Mutating a minibinder against shikimate kinase

The starting design is a 77-residue minibinder that lays one strand and one helix against shikimate kinase from Bacilli.

Target sequence: MRIQIIGGSGTGKSTLGKWIGQQEGIPWIDTDHYLWKDRTFTEKRSIAERYALYRSDIEQHRHYIVSGSVFSWNPDGFADRELLVFLRLNEDMRMERLIQREQARYPDFTGSNEFLDWCRTYLTATDPAMIGTLAEHRFQMEQSVSPIIQIDAALPTDVIYRHIKSAYETLSEA

Starting binder sequence: MNAKELIEKIKEIAKAEGIDDFVDFEKDDGKVIIYFTRKGFILQFVVNPNKDYDIDVVSKKIIQFFLLFYKRQKKAR

Folding the sequences together gives this model.
């Protein structure tokens, strides 16, 4: 089982990836873990360094659930992927989830910050190399040699998981 | 291979299998995108007609995938 999950921030792709990894007993890898040099979130790793760390982690496993994308770092990063999962969510609902999460995390939250401003550009960003945008997600889907399943992220996690499982089992029978 | 020929073949097989109402197509930069749409999910394949492949083989594989997945969804109930 080699599955990649993409979707905008607030679609729950990391929660889903962790859930599937636990249910299947396989490694879950979150590509957000490679972005920063340390836990302070003050300095990003170089693209070459991010990809080297990703490759080192993924090469040890015959099976994986990866939430996020390394495509803009190296388009070959998912060459052995069997299924691409794209989590869709109504933009108003996605932004409400993100606002609630920021408010819960930061007691002095004023209703907006730089992260939320970036998240609001999901649909309008045009650079297909910019991670976490619809432009980048669409570009990956257009270049995919594996089947794609798009799923409504408003569905319960167990329902989303059953759709993904069914798609994977259909591949195994084909 | 011709993108028009691929779409016409898939439409023919989908109609014969009774799923044509759920199958849609899009052309994008010389590629053909094939969709199977149901409530809550969309299955999608991307086919590049500039690649060496058999139109009958590709068409049948895609429709068979849709049919097998659809059958599995019914059993999960």
């Amino acid at each position: 089982m080699r599955i990649q999950i993409i979707g905008g921030s607030g679609t729950g792709k990391s929660t889903l990836g962790k859930w599937i990894g636990q249910q299947e007993g396989i490694p879950w890898i979150d590509t957000d873990h490679y972005l920063w040099k340390d836990r302070t979130f003050t300095e990003k790793r170089s693209i070459a360094e991010r990809y080297a760390l990703y490759r080192s982690d993924i090469e040890q496993h015959r099976h994986y659930i990866v939430s996020g994308s390394v495509f803009s770092w190296n388009p070959d990063g998912f060459a052995d992927r069997e299924l691409l999962v794209f989590l869709r969510l109504n933009e108003d609902m996605r932004m409400e989830r993100l606002i609630q999460r920021e408010q819960a995390r930061y007691p002095d939250f004023t209703g907006s910050n730089e992260f939320l401003d970036w998240c609001r550009t999901y649909l309008t960003a045009t650079d297909p190399a910019m991670i976490g945008t619809l432009a980048e997600h669409r570009f990956q889907m257009e270049q995919s040699v594996s089947p794609i399943i798009q799923i409504d992220a408003a569905l319960p996690t167990d329902v989303i998981y059953r759709h993904i499982k069914s798609a994977y089992e259909t591949l195994s029978e084909a | 291979m011709n993108a028009k020929e691929l779409i016409e073949k898939i439409k023919e097989i989908a109609k014969a299998e009774g799923i044509d109402d759920f199958v849609d197509f899009e052309k994008d930069d010389g590629k053909v995108i094939i969709y199977f749409t149901r409530k809550g999910f969309i299955l999608q394949f991307v086919v590049n007609p500039n690649k060496d492949y058999d139109i009958d083989v590709v068409s049948k594989k895609i429709i068979q995938f849709f049919l097998l997945f659809y059958k599995r969804q019914k059993k999960a109930r």

All structures and binding changes here are computed predictions, with nothing measured at the bench. Binder positions run up to 77, and every higher number belongs to the target.

The binder's third strand pairs with a target strand through backbone hydrogen bonds from Gly40, Ile42 and Gln44 to Asp152, Gln150 and Ile148. Phe41 and Leu43 cover the target's Ile149. On the binder's second helix, Phe65, Leu68 and Phe69 meet the target helix around Ala167, Thr170 and Leu171, while Arg72 forms salt bridges with Glu169 and Glu173. This design is the first running best.

What happens when Phe41Ile, Phe65Leu and Arg72Gln are made together? The result is a large predicted loss. Both smaller hydrophobic residues keep their partners, but neutral Gln72 trades the salt bridges for a hydrogen bond to the target's Ser166. Lost charge pairing may contribute, though the mutations cannot be judged separately here.

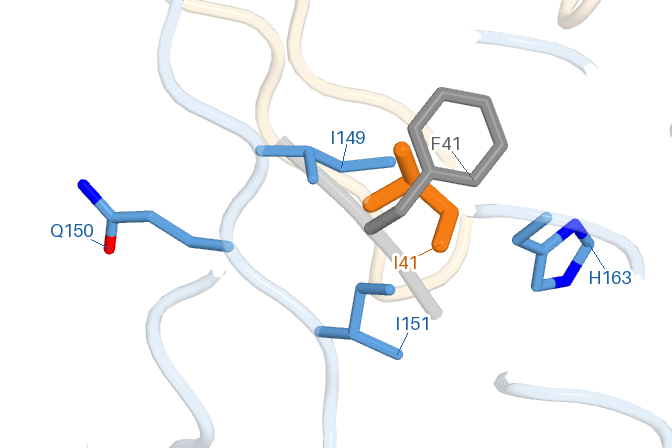
Phe41Ile is shown with the old side chain in gray, the new one in orange, and target residues Ile149, Gln150, Ile151 and His163 in blue. The close-ups each come from a single predicted structure, whose polar contacts are dashed; the description keeps to bonds found in a majority of the models.

How does Leu43Met fare? Predicted affinity is lower. Methionine touches the target's Ile149 as leucine does, while the binder's Val46 slips away from Glu142. These small differences leave the loss largely unexplained.

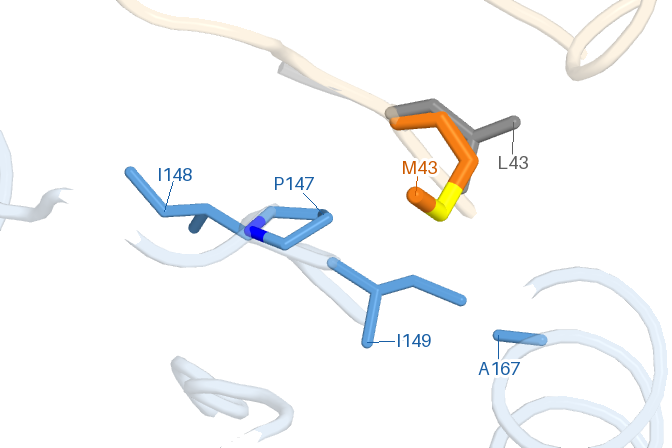
Leu43Met is shown beside target residues Pro147, Ile149 and Ala167.

What does Arg72His do? It is predicted to be harmful. Histidine makes a hydrogen bond to the target's Glu173 but gives up both salt bridges and the bond to Thr170. Shorter and mostly uncharged, it probably cannot serve this acidic patch as arginine does.

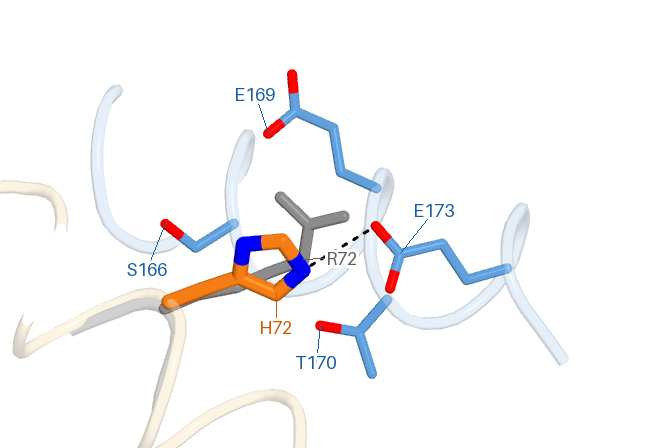
Arg72His appears with target residues Ser166, Glu169, Thr170 and Glu173.

What comes of combining Leu43Met, Phe69Ile and Arg72Ser? Predicted affinity is far lower. The binder cannot be placed reliably, so its new contacts are unknown. Plausibly, removing both the ring against the target's Ile149 and the charge facing its glutamates leaves the helix little to hold with.

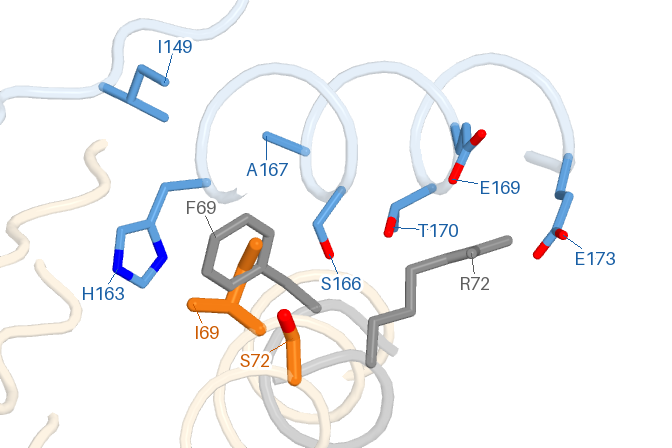
Phe69Ile and Arg72Ser are shown with target residues including Ile149, Glu169 and Glu173.

How does the complex respond to Phe41Leu, Ile42Ser and Gln44Arg? They are predicted to destabilize it greatly, and no dependable arrangement emerges. The original residues lie against the target's Ile148, Ile149 and Gln150. Serine favors strands less than isoleucine does, so weaker strand pairing is one possible cause.

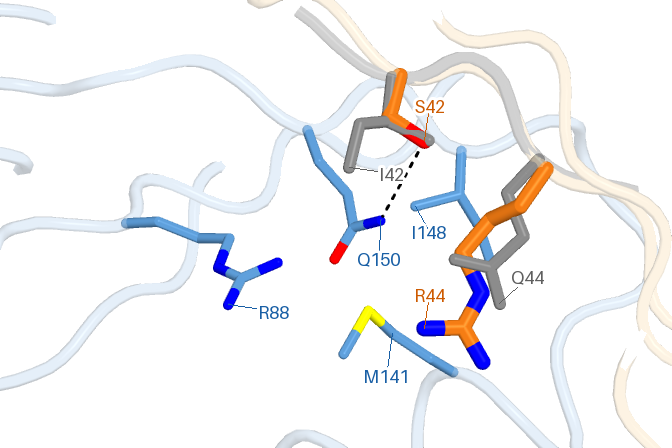
Gln44Arg and Ile42Ser appear with target residues Arg88, Met141, Ile148 and Gln150.

What about Phe41Tyr, Ile42Lys and Phe65His? This design brings a large predicted loss, with the binder's position uncertain. Each mutation adds a polar group where a nonpolar side chain meets the target, and burying such groups near Ile149 or Leu171 may be costly.

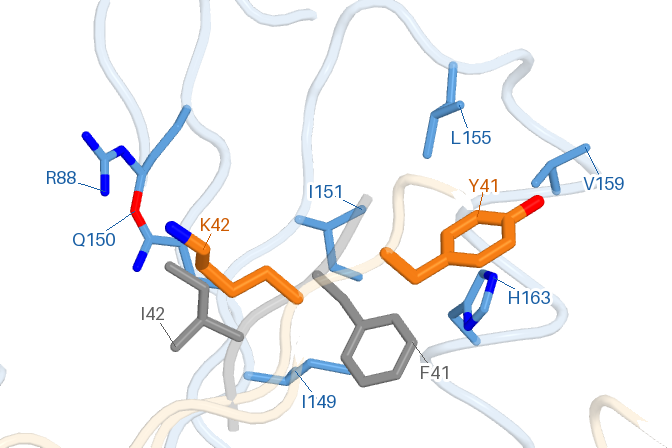
Phe41Tyr and Ile42Lys are shown with target residues including Arg88, Ile149, Gln150 and His163.

What is the effect of Gly40Thr? It gives a predicted gain. Glycine offers only a backbone hydrogen bond to the target's Asp152. In place of that bond, threonine rests against Leu155 and His163 and hydrogen-bonds to the histidine. Its methyl and hydroxyl groups seem well matched to this partly nonpolar, partly polar spot. The design becomes the running best, and Thr40 is carried forward.

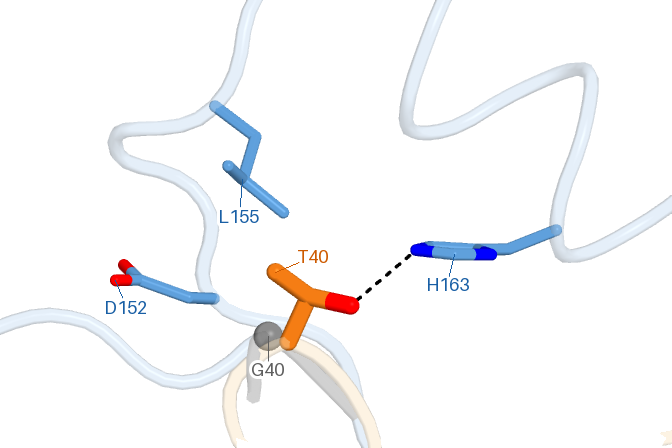
Gly40Thr is shown with target residues Asp152, Leu155 and His163.

How does Phe69Leu change the running best? Predicted affinity is lower. Leucine stays against the target helix but no longer reaches Ile149, and the binder's Arg72 loses its salt bridge to Glu169. In this setting, the ring appears useful for spanning the target's helix and strand.

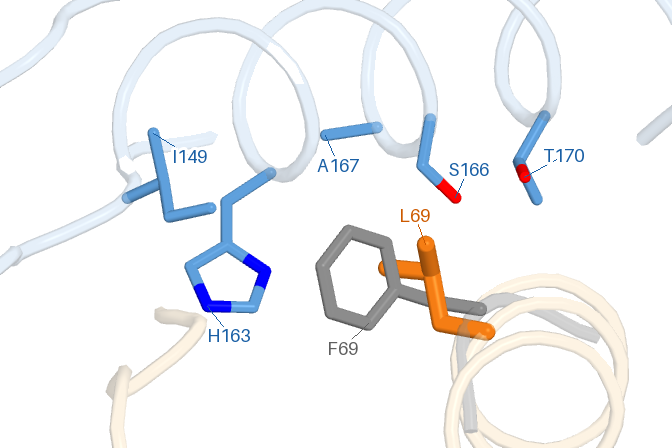
Phe69Leu appears among target residues Ile149, Ser166, Ala167 and Thr170.

What follows from Val46Asn? It is predicted to be harmless, with no clear gain, so Val46 stays. Asparagine replaces valine's packing against Glu142 with hydrogen bonds to the target backbone at Met141, Glu142 and Ser144, while the binder's Lys31 loses its bond to Gln143. The new bonds may only repay that loss and the cost of shedding water.

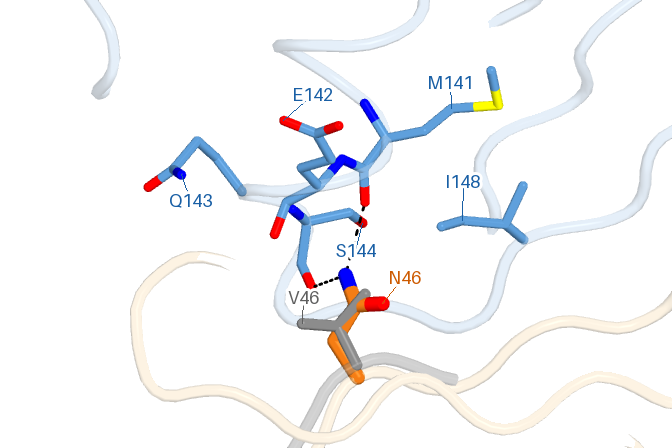
Val46Asn is shown beside target residues Met141, Glu142, Gln143 and Ser144.

Where do Leu43Trp, Phe65Met and Leu68Thr lead? They lead to a large predicted loss. Tryptophan reaches beyond the target's Ile149 to Ala167, Thr170 and Leu171, position 65 leaves Ala167 and Leu171, and Thr68 still meets Thr170. The bulky ring may crowd the space between the binder's strand and helix.

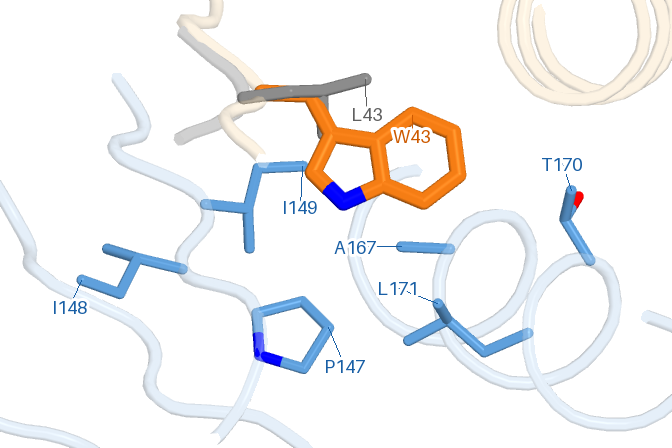
Leu43Trp appears with target residues including Ile149, Ala167, Thr170 and Leu171.

What do Ile42Pro, Gln44Met and Phe69Gln do together? They are predicted to be very harmful, leaving no trustworthy picture of the complex. Proline is a likely contributor, since it lacks the amide hydrogen used in strand pairing and sits where the binder's backbone bonds to the target's Gln150.

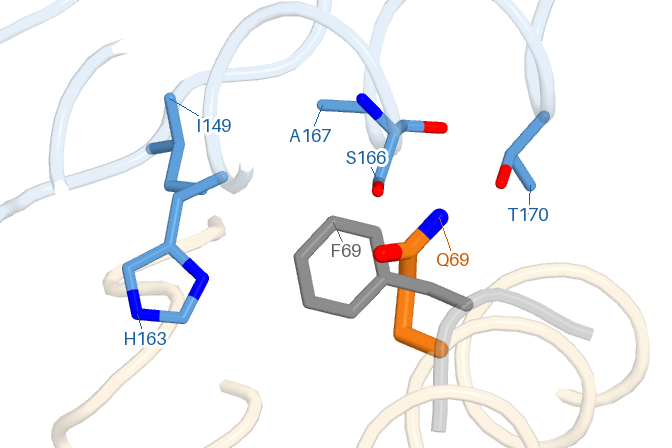
Phe69Gln, laid onto the earlier design's pose, is shown with target residues including Ile149, Ser166 and Ala167.

How does a design with Lys31Tyr, Phe41Gln and Leu43Phe compare? Its predicted affinity is much lower, and its placement is unresolved. It removes the lysine that bonds to the target's Gln143 and alters both strand residues covering Ile149, where polar glutamine is probably a poor substitute for a ring.

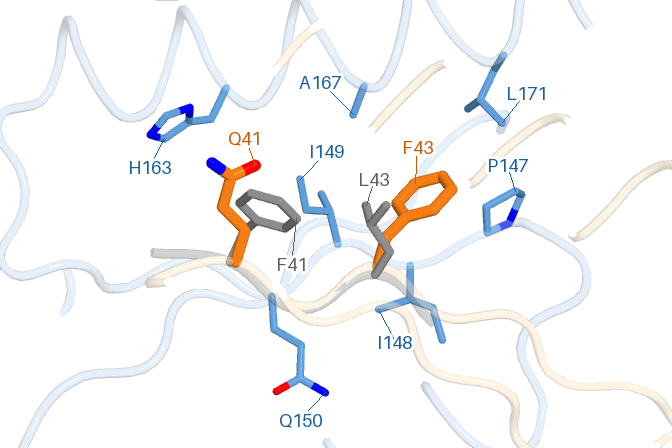
Leu43Phe and Phe41Gln are shown with target residues including Ile149, His163 and Leu171.

What results from Thr40Asn, Phe41Val and Leu68Ile? Predicted affinity is about the same, and none is kept. Asn40 leaves the target's His163 but retains Leu155 and bonds to Asp152 through its backbone. Val41 still meets Ile149 and His163, and Ile68 extends past Thr170 to Glu173 and Ala174. In this combination, position 41 apparently needs no ring.

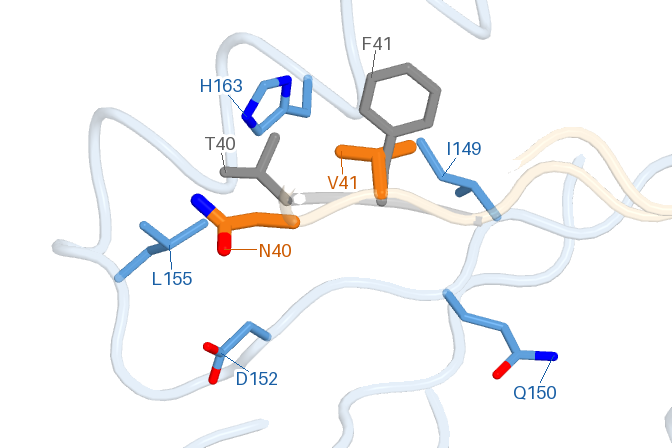
Thr40Asn and Phe41Val appear with target residues Ile149, Asp152, Leu155 and His163.

What does Ala76Glu bring? The prediction is essentially unchanged, so the running best stands. Alanine has no lasting contact with the target, whereas glutamate hydrogen-bonds to Ser166. At the rim of the interface, such a bond may be worth little more than one to water.

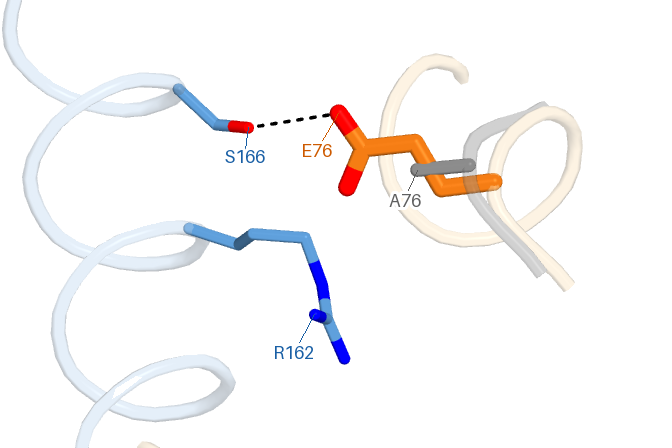
Ala76Glu is shown near target residues Arg162 and Ser166.

How do Gln44Asn, Phe69Leu and Arg72Tyr affect the complex? They are predicted to destabilize it strongly. Asn44 preserves glutamine's contacts, but Leu69 and Tyr72 touch only the target's Ser166. The missing salt bridges and reduced packing are the likelier causes.

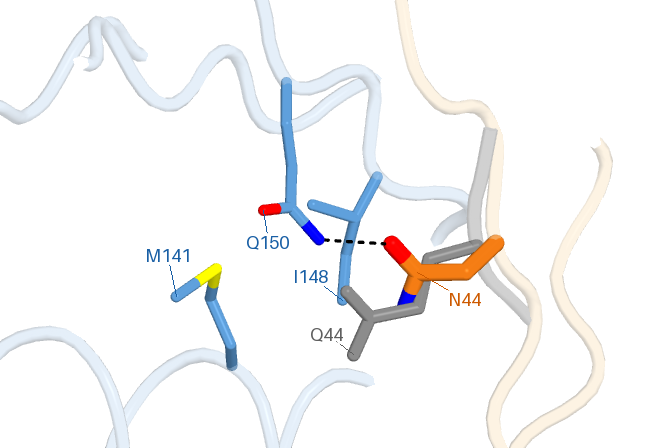
Gln44Asn appears with target residues Met141, Ile148 and Gln150.

What happens with Val46Lys? There is a large predicted loss. Lysine exchanges valine's packing for a hydrogen bond to the backbone of the target's Glu142, and Lys31 loses its bond to Gln143. Asparagine makes similar changes harmlessly, so the contacts do not explain this result. Lysine's length or its charge near Lys31 may matter.

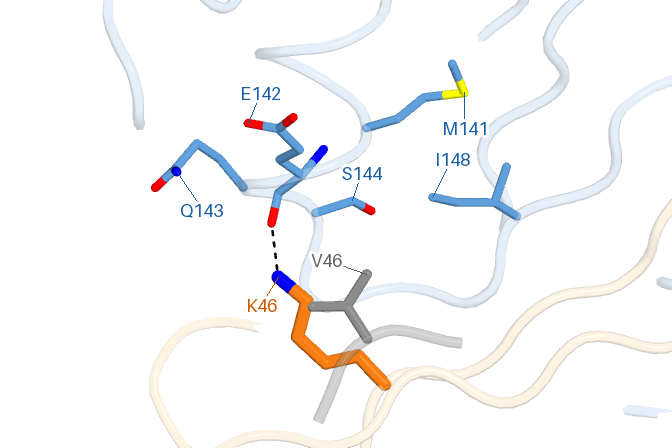
Val46Lys is shown beside target residues Met141, Glu142, Gln143 and Ser144.

What is the outcome of Ile42Leu, Leu43Val and Phe65Trp? Predicted affinity is far lower. Positions 42 and 43 keep their partners, and tryptophan adds the target's Pro147 and Ala174 along with hydrogen bonds to Ala167 and Thr170. The contacts offer no clear reason, although fitting the larger ring could strain the interface.

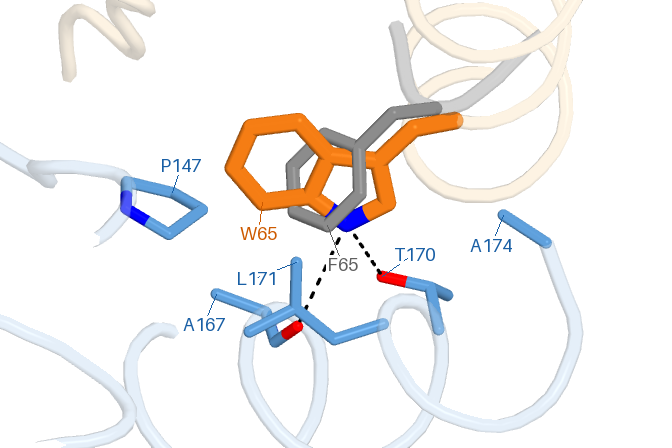
Phe65Trp appears among target residues Pro147, Ala167, Thr170, Leu171 and Ala174.

How do Phe25Ala, Phe65Ile and Phe69Leu fare together? They are predicted to be helpful, and all three enter the running best. Position 25 makes no lasting target contact before or after. Ile65 keeps Leu171 and trades Ala167 and Thr170 for Ala174, while Leu69 touches only Ser166. The binder's Phe45 gains Leu171, and Lys31 and Arg72 gain bonds to the target backbone, but some strand packing and the Glu169 salt bridge disappear. Since Phe69Leu alone is a predicted loss, the smaller side chains may together let the binder settle differently, and none can take sole credit.

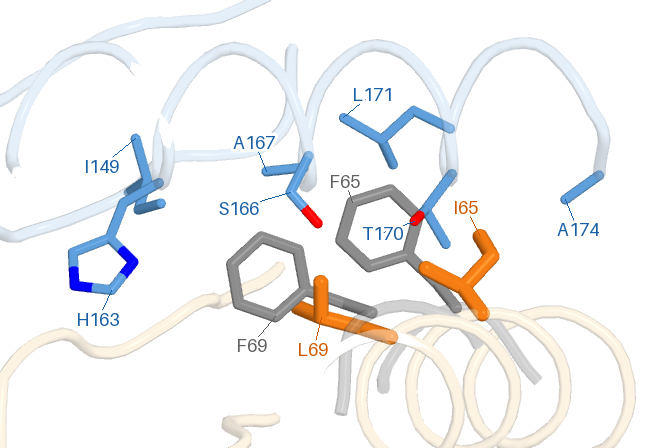
Phe69Leu and Phe65Ile are shown with target residues including Ser166, Thr170, Leu171 and Ala174.

The best design overall carries Phe25Ala, Gly40Thr, Phe65Ile and Phe69Leu. It shows a large predicted gain over the start, with a confidently modelled interface.

Final binder sequence: MNAKELIEKIKEIAKAEGIDDFVDAEKDDGKVIIYFTRKTFILQFVVNPNKDYDIDVVSKKIIQIFLLLYKRQKKAR

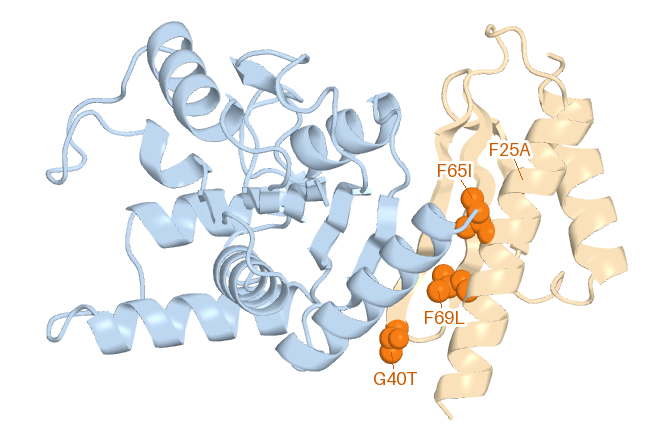
The whole final complex has the target in pale blue, the binder in pale orange, and side chains that differ from the start as orange spheres.

For this target, the predictions favor a binder strand whose backbone at positions 40, 42 and 44 pairs with Asp152, Gln150 and Ile148. They favor a small polar side chain such as threonine at 40, a hydrophobic one at 41 over Ile149, leucine at 43, and valine or asparagine at 46. Phe45, never varied, covers Pro147 and Leu171. On the binder helix, they favor arginine at 72 facing the target's glutamates and hydrophobic residues at 65, 68 and 69, with Ile65 and Leu69 doing well together alongside Ala25.

The predictions disfavor replacing Arg72, placing methionine at 43 or lysine at 46, and changing Phe69 to leucine by itself. On the weaker evidence of combined mutations, they also disfavor proline in the pairing strand, tryptophan at 43 or 65, and polar residues on the hydrophobic face. Extra contacts alone are an unreliable sign of higher predicted affinity.